# Designing a minibinder against CbbO

The target is CbbO, a Rubisco activation protein from Acidithiobacillus caldus; the sequence used may be just one domain of it.

Target sequence: MYLYLIALWGKPFDLAAMPATNPGATDRPCIDRTYIRLPSEMTQQGHVTAQEVYIASAVHAAARRMDSQPLRPKTLSARQRYLIELVEDARVEYLTFLRFPRLRQLWLDLHPSMPPDPTPFATLMWRLSRGLLELEISTDDDFLVRKAIALFQENSCETDGVAVSREIGLRLAQDIGQMRLPMNEDGLPTGAIYRDDNQHLWLE

The starting design is a helical minibinder of 77 residues: MFDFSEADERRLARELGEMFEKHPELREEFHRRGAERLDNRQFSPEQLADFEADVIEIAAEYGDEEFLEIVREIARR

The site centers on the target's N-terminal helix, including L3, Y4, A7 and L8, with neighboring surfaces around E52, I55 and F100 to D109. All structures and effects on binding here come from computational prediction, not measurement. Each design makes substitutions in the binder and is compared with the parent sequence, the best one up to that point.

## R14->E and G34->A

What follows from reversing a charge in helix 1 and adding a methyl group in helix 2? Predicted affinity increases. G34 only grazes the target's Y4 and L8, whereas A34 packs against Y4, A7 and L8 and hydrogen-bonds to Y4 through its backbone. E14 sits near the like-charged target D14. Better packing by a helix-favoring alanine is a plausible cause, but neither substitution is tested alone. Both are carried forward.

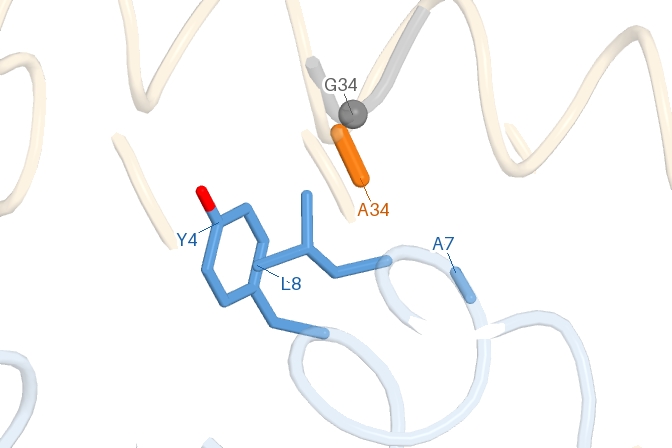
G34->A beside target Y4, A7 and L8, with the old side chain in gray, the new one in orange and target residues in blue. Throughout, dashed lines are the polar contacts of just the one model drawn; a bond that most other predictions lack is treated as absent in the text.

## F30->L

Does it matter if this helix 2 ring becomes a leucine? The substitution is predicted to be neutral. F30 rests on the target's A7, which L30 hardly reaches, so the full contact seems dispensable here. The parent sequence stays.

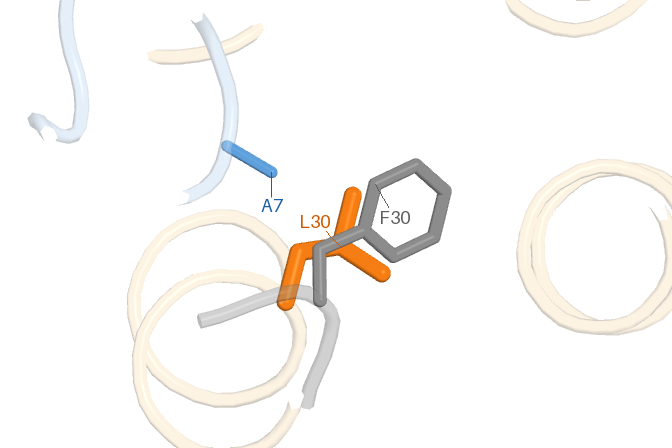
F30->L beside target A7.

## V71->L

How does a longer side chain fare in helix 4? The design scores below the parent sequence and is dropped. V71 brushes the target's L3, while L71, despite its size, makes no lasting target contact. So small a change in contacts does not explain the result.

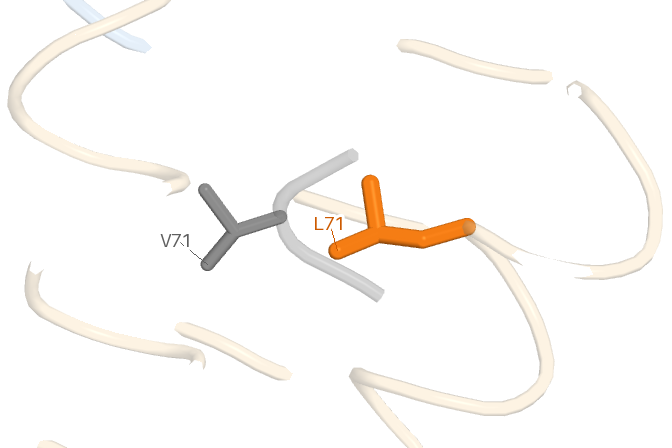
V71->L, with the old binder overlaid on the new pose and no target residue near enough to draw.

## L48->M

What does methionine do in place of leucine in helix 3? It gives a better predicted binder and is kept. Both residues pack against the target's M1 and Y4, but the binder's E6 now also meets target Y35, and its R37 meets target Y4. The flexible, unbranched methionine may let the surfaces settle together more closely.

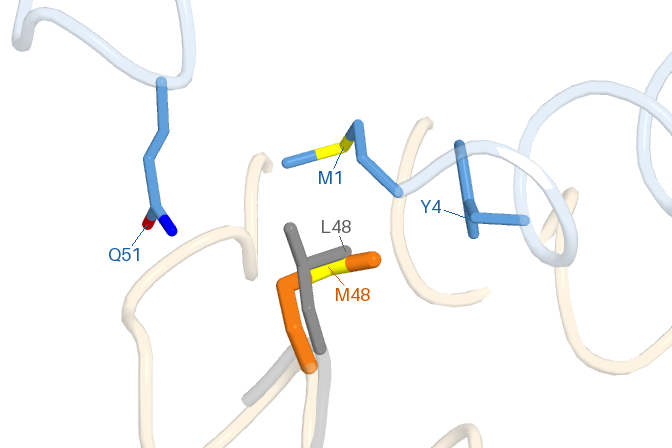
L48->M among target M1, Y4 and Q51.

## F43->L

How does the loop after helix 2 respond to a smaller hydrophobic residue? The substitution is predicted to be beneficial and joins the parent sequence. L43 retains the ring's packing on target Y4, E52 and I55 and adds a backbone hydrogen bond to Q51. The binder's D39 also gains a backbone hydrogen bond to target R102, though a few contacts elsewhere lapse. Leucine probably lets the loop sit more comfortably.

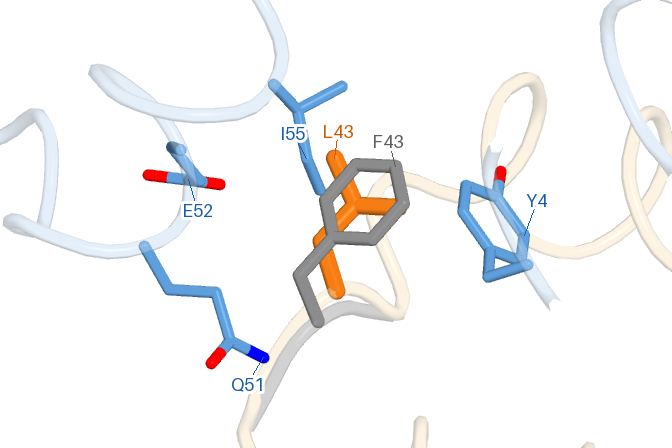
F43->L with target Y4, Q51, E52 and I55.

## R27->Q and F30->V

What happens when two side chains in helix 2 shrink together? Predicted affinity decreases, and the pair is discarded. Q27 replaces arginine's packing on target G10 with a hydrogen bond to its backbone, and V30 still touches target A7. These contacts reveal no obvious fault in either substitution.

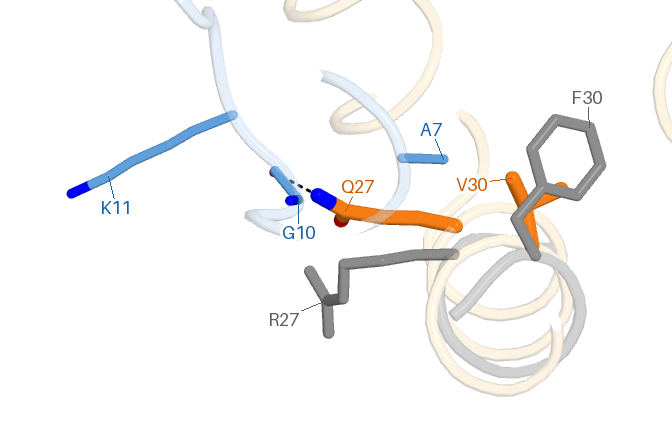
R27->Q and F30->V near target A7, G10 and K11.

## R27->Q

What does the glutamine do alone? The design scores level with the parent sequence, which stays. Q27 again trades packing on target G10 for a hydrogen bond to its backbone, and the binder's F30 loses contact with target A7. The previous decrease therefore probably involves V30, alone or in combination.

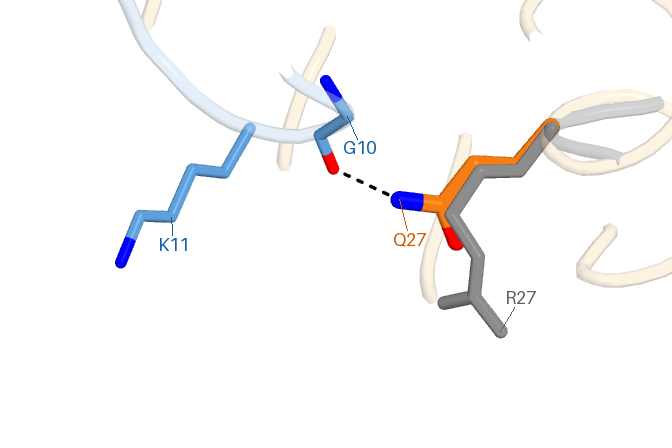
R27->Q next to target G10 and K11.

## E52->Q

What comes of turning the binder's E52, in helix 3, into an amide? Predicted affinity decreases sharply, and the design is set aside. The glutamate hydrogen-bonds to the backbone of target M1 and packs on L3; Q52 holds no stable contact. The binder shifts, and its E6 loses a salt bridge to target R37. A negative charge may be needed here, since the start of a helix offers free backbone NH groups and a partial positive charge.

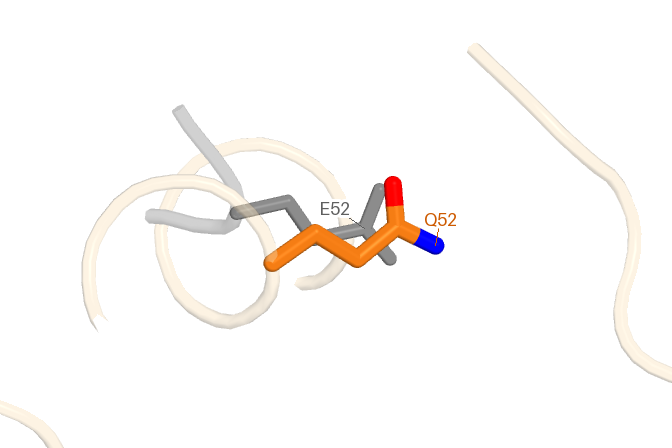
E52->Q, with the old binder overlaid on the new pose and no target residue within drawing range.

## R10->K

Are the two basic residues interchangeable at this helix 1 position? Predicted affinity is essentially unchanged, so R10 stays. Lysine preserves the salt bridge to target D14 and the packing on T34, while trading packing on D14 for Y35. Either positive group appears to serve.

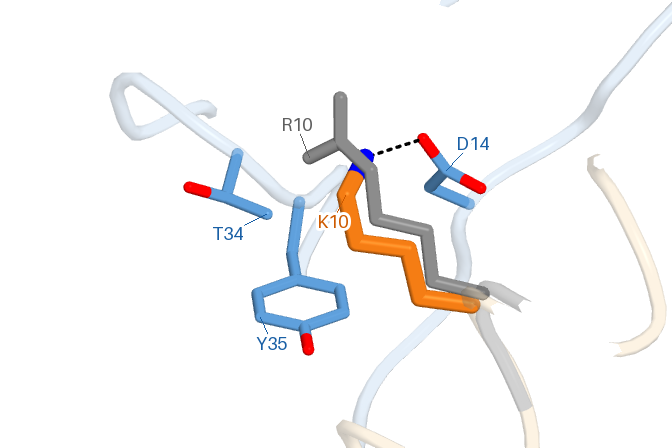
R10->K with target D14, T34 and Y35.

## S44->Q

What does a longer polar side chain bring to the loop? The substitution is predicted to be neutral and is not retained. S44 makes a backbone hydrogen bond to target Q51, whereas Q44 hydrogen-bonds to target T49 and E52 and packs on T49. The new bonds may do little more than replace bonds to water.

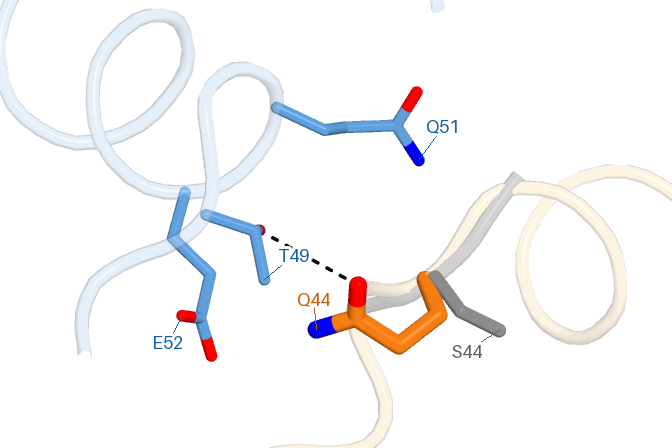
S44->Q near target T49, Q51 and E52.

## L38->R

How is a charge received near the end of helix 2? The design is a far poorer predicted binder and is dropped. L38 nestles among the target's L8, F100, R102 and L103, with a backbone hydrogen bond to Y4. With R38, no reliable binding arrangement emerges. Arginine presumably suits neither this mostly hydrophobic pocket nor the positive charge of target R102.

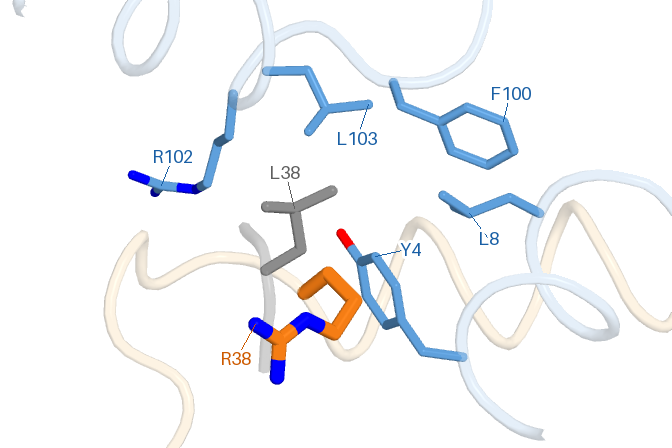
L38->R amid target Y4, L8, F100, R102 and L103.

## E52->I

Can a hydrophobic residue stand in for the binder's E52? The design scores far below the parent sequence, which stays. I52 still packs on target L3, but its side chain cannot hydrogen-bond to M1, and the binder again moves out of position. Packing alone seems insufficient here.

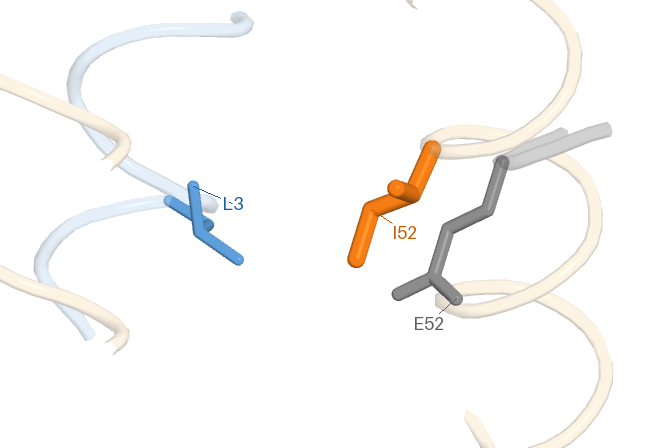
E52->I beside target L3, with the old binder overlaid on the new pose.

## E9->L

What is the effect of a leucine at this position in helix 1? It is predicted to be deleterious and is not kept. L9 retains the backbone hydrogen bond to target Y2 and adds packing on that ring. Other packing appears too, but the binder's R37 leaves target Y4 and its R41 loses the salt bridge to target D109. Those distant losses may outweigh the gains.

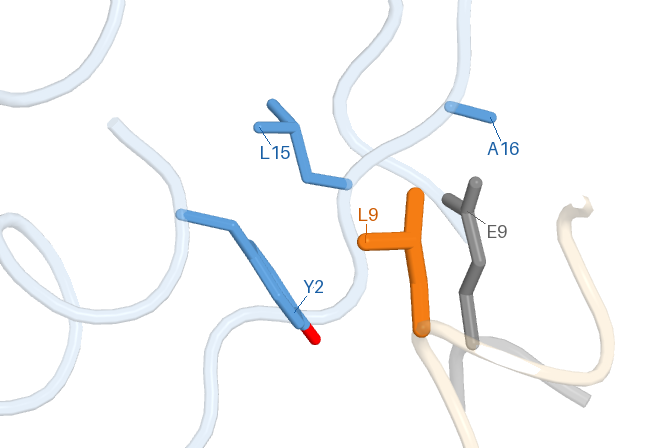
E9->L with target Y2, L15 and A16.

## R10->K and F30->V

How do lysine in helix 1 and valine in helix 2 combine? The design is a poorer predicted binder, so the parent sequence stands. K10 keeps the salt bridge to target D14 but loses T34, and V30 still meets target A7. Valine has now spoiled two otherwise neutral backgrounds, which makes it the likely cause, although it is never tested alone. Its branching next to the backbone suits helices less well than phenylalanine or leucine does.

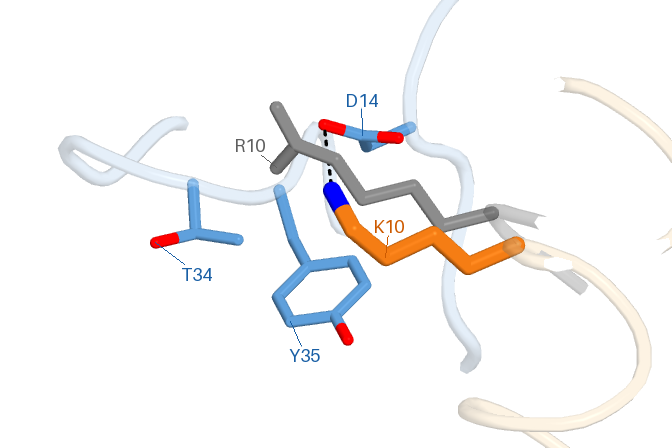
R10->K near target D14, T34 and Y35.

## H31->V and P45->Q

What results from changing helices 2 and 3 at once? Predicted affinity decreases, and neither substitution is kept. H31 hydrogen-bonds to the backbone of target L8 and packs on F100, while V31 offers only a bond between its backbone and that of A7. Q45 barely reaches target Q51, on which proline rests. The binder's L38 also loses hold of target Y4 and F100. Either substitution could be responsible.

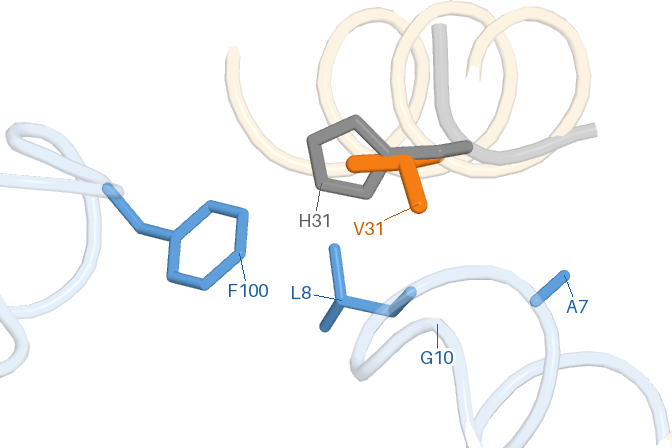
H31->V among target A7, L8, G10 and F100.

## R41->E

What does a charge reversal do in the loop? The design scores below the parent sequence and is discarded. R41 forms salt bridges with the target's E52 and D109; E41 loses both and merely skims target R102. This acidic patch appears to favor a positive partner.

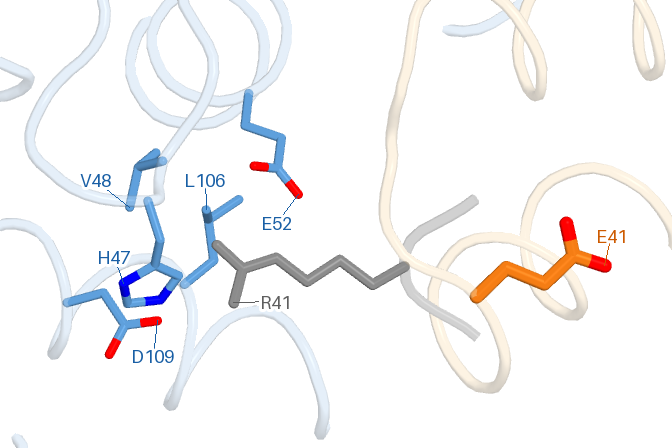
R41->E near target H47, V48, E52, L106 and D109.

## E52->F

How does an aromatic ring fare in place of the binder's E52? Predicted affinity decreases steeply, so the glutamate stays. Its hydrogen bond to target M1 and packing on L3 give way to a complex that cannot be placed with confidence. All three replacements lack the carboxylate, which supports its role as an anchor.

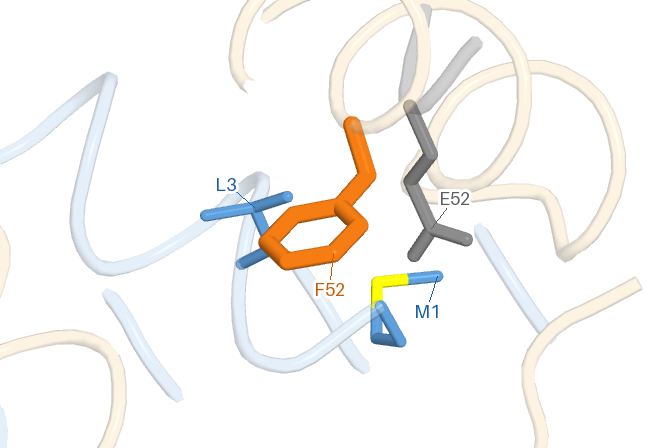
E52->F beside target M1 and L3, with the variant overlaid on the earlier design's pose.

## L43->Q

What happens when this loop leucine becomes polar? The substitution is predicted to be deleterious and is dropped. Q43 hydrogen-bonds to target Y4 and still touches I55, but gives up packing on target Y4 and E52 and the backbone bond to Q51. The binder's R41 loses its salt bridge to target D109 and lies near the like-charged R102. A hydrophobic residue here probably helps position the loop.

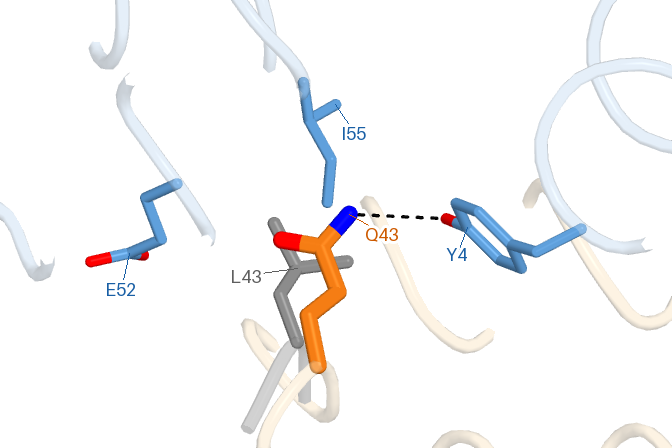
L43->Q with target Y4, E52 and I55.

## The final design

The best design carries R14->E, G34->A, L48->M and F43->L. It is a far better predicted binder than the start, and its interface is modelled with confidence.

Final sequence: MFDFSEADERRLAEELGEMFEKHPELREEFHRRAAERLDNRQLSPEQMADFEADVIEIAAEYGDEEFLEIVREIARR

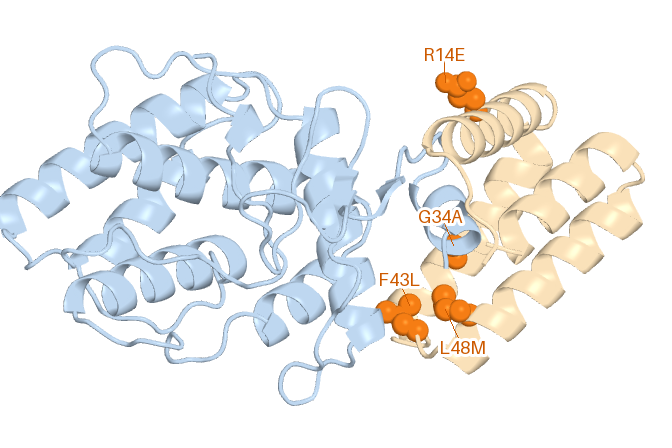
The final complex, with the target in pale blue, the binder in pale orange and side chains that differ from the start as orange spheres.

## What CbbO wants from a binder

The predictions favor a close hydrophobic fit around the target's N-terminal helix. On the binder, that means leucine at 38 in the pocket by target L8, F100 and L103, leucine at 43 against target Y4 and I55, and methionine at 48 against target Y4. Alanine at 34 fits well, though its benefit is not isolated. The binder's F51, V55 and I74 cover target L3 but remain untested.

Charge matters at particular places. The predictions strongly favor glutamate at binder position 52, facing the backbone of target M1, and also favor arginine at 41, facing target E52 and D109. Binder position 10 accepts arginine or lysine opposite target D14, while positions 27 and 44 each tolerate glutamine.

The largest predicted losses come from placing arginine at binder position 38 or replacing the glutamate at 52. The predictions also disfavor an acid at 41, glutamine at 43, leucine at 9 or 71, the pairing of V31 with Q45, and probably valine at 30.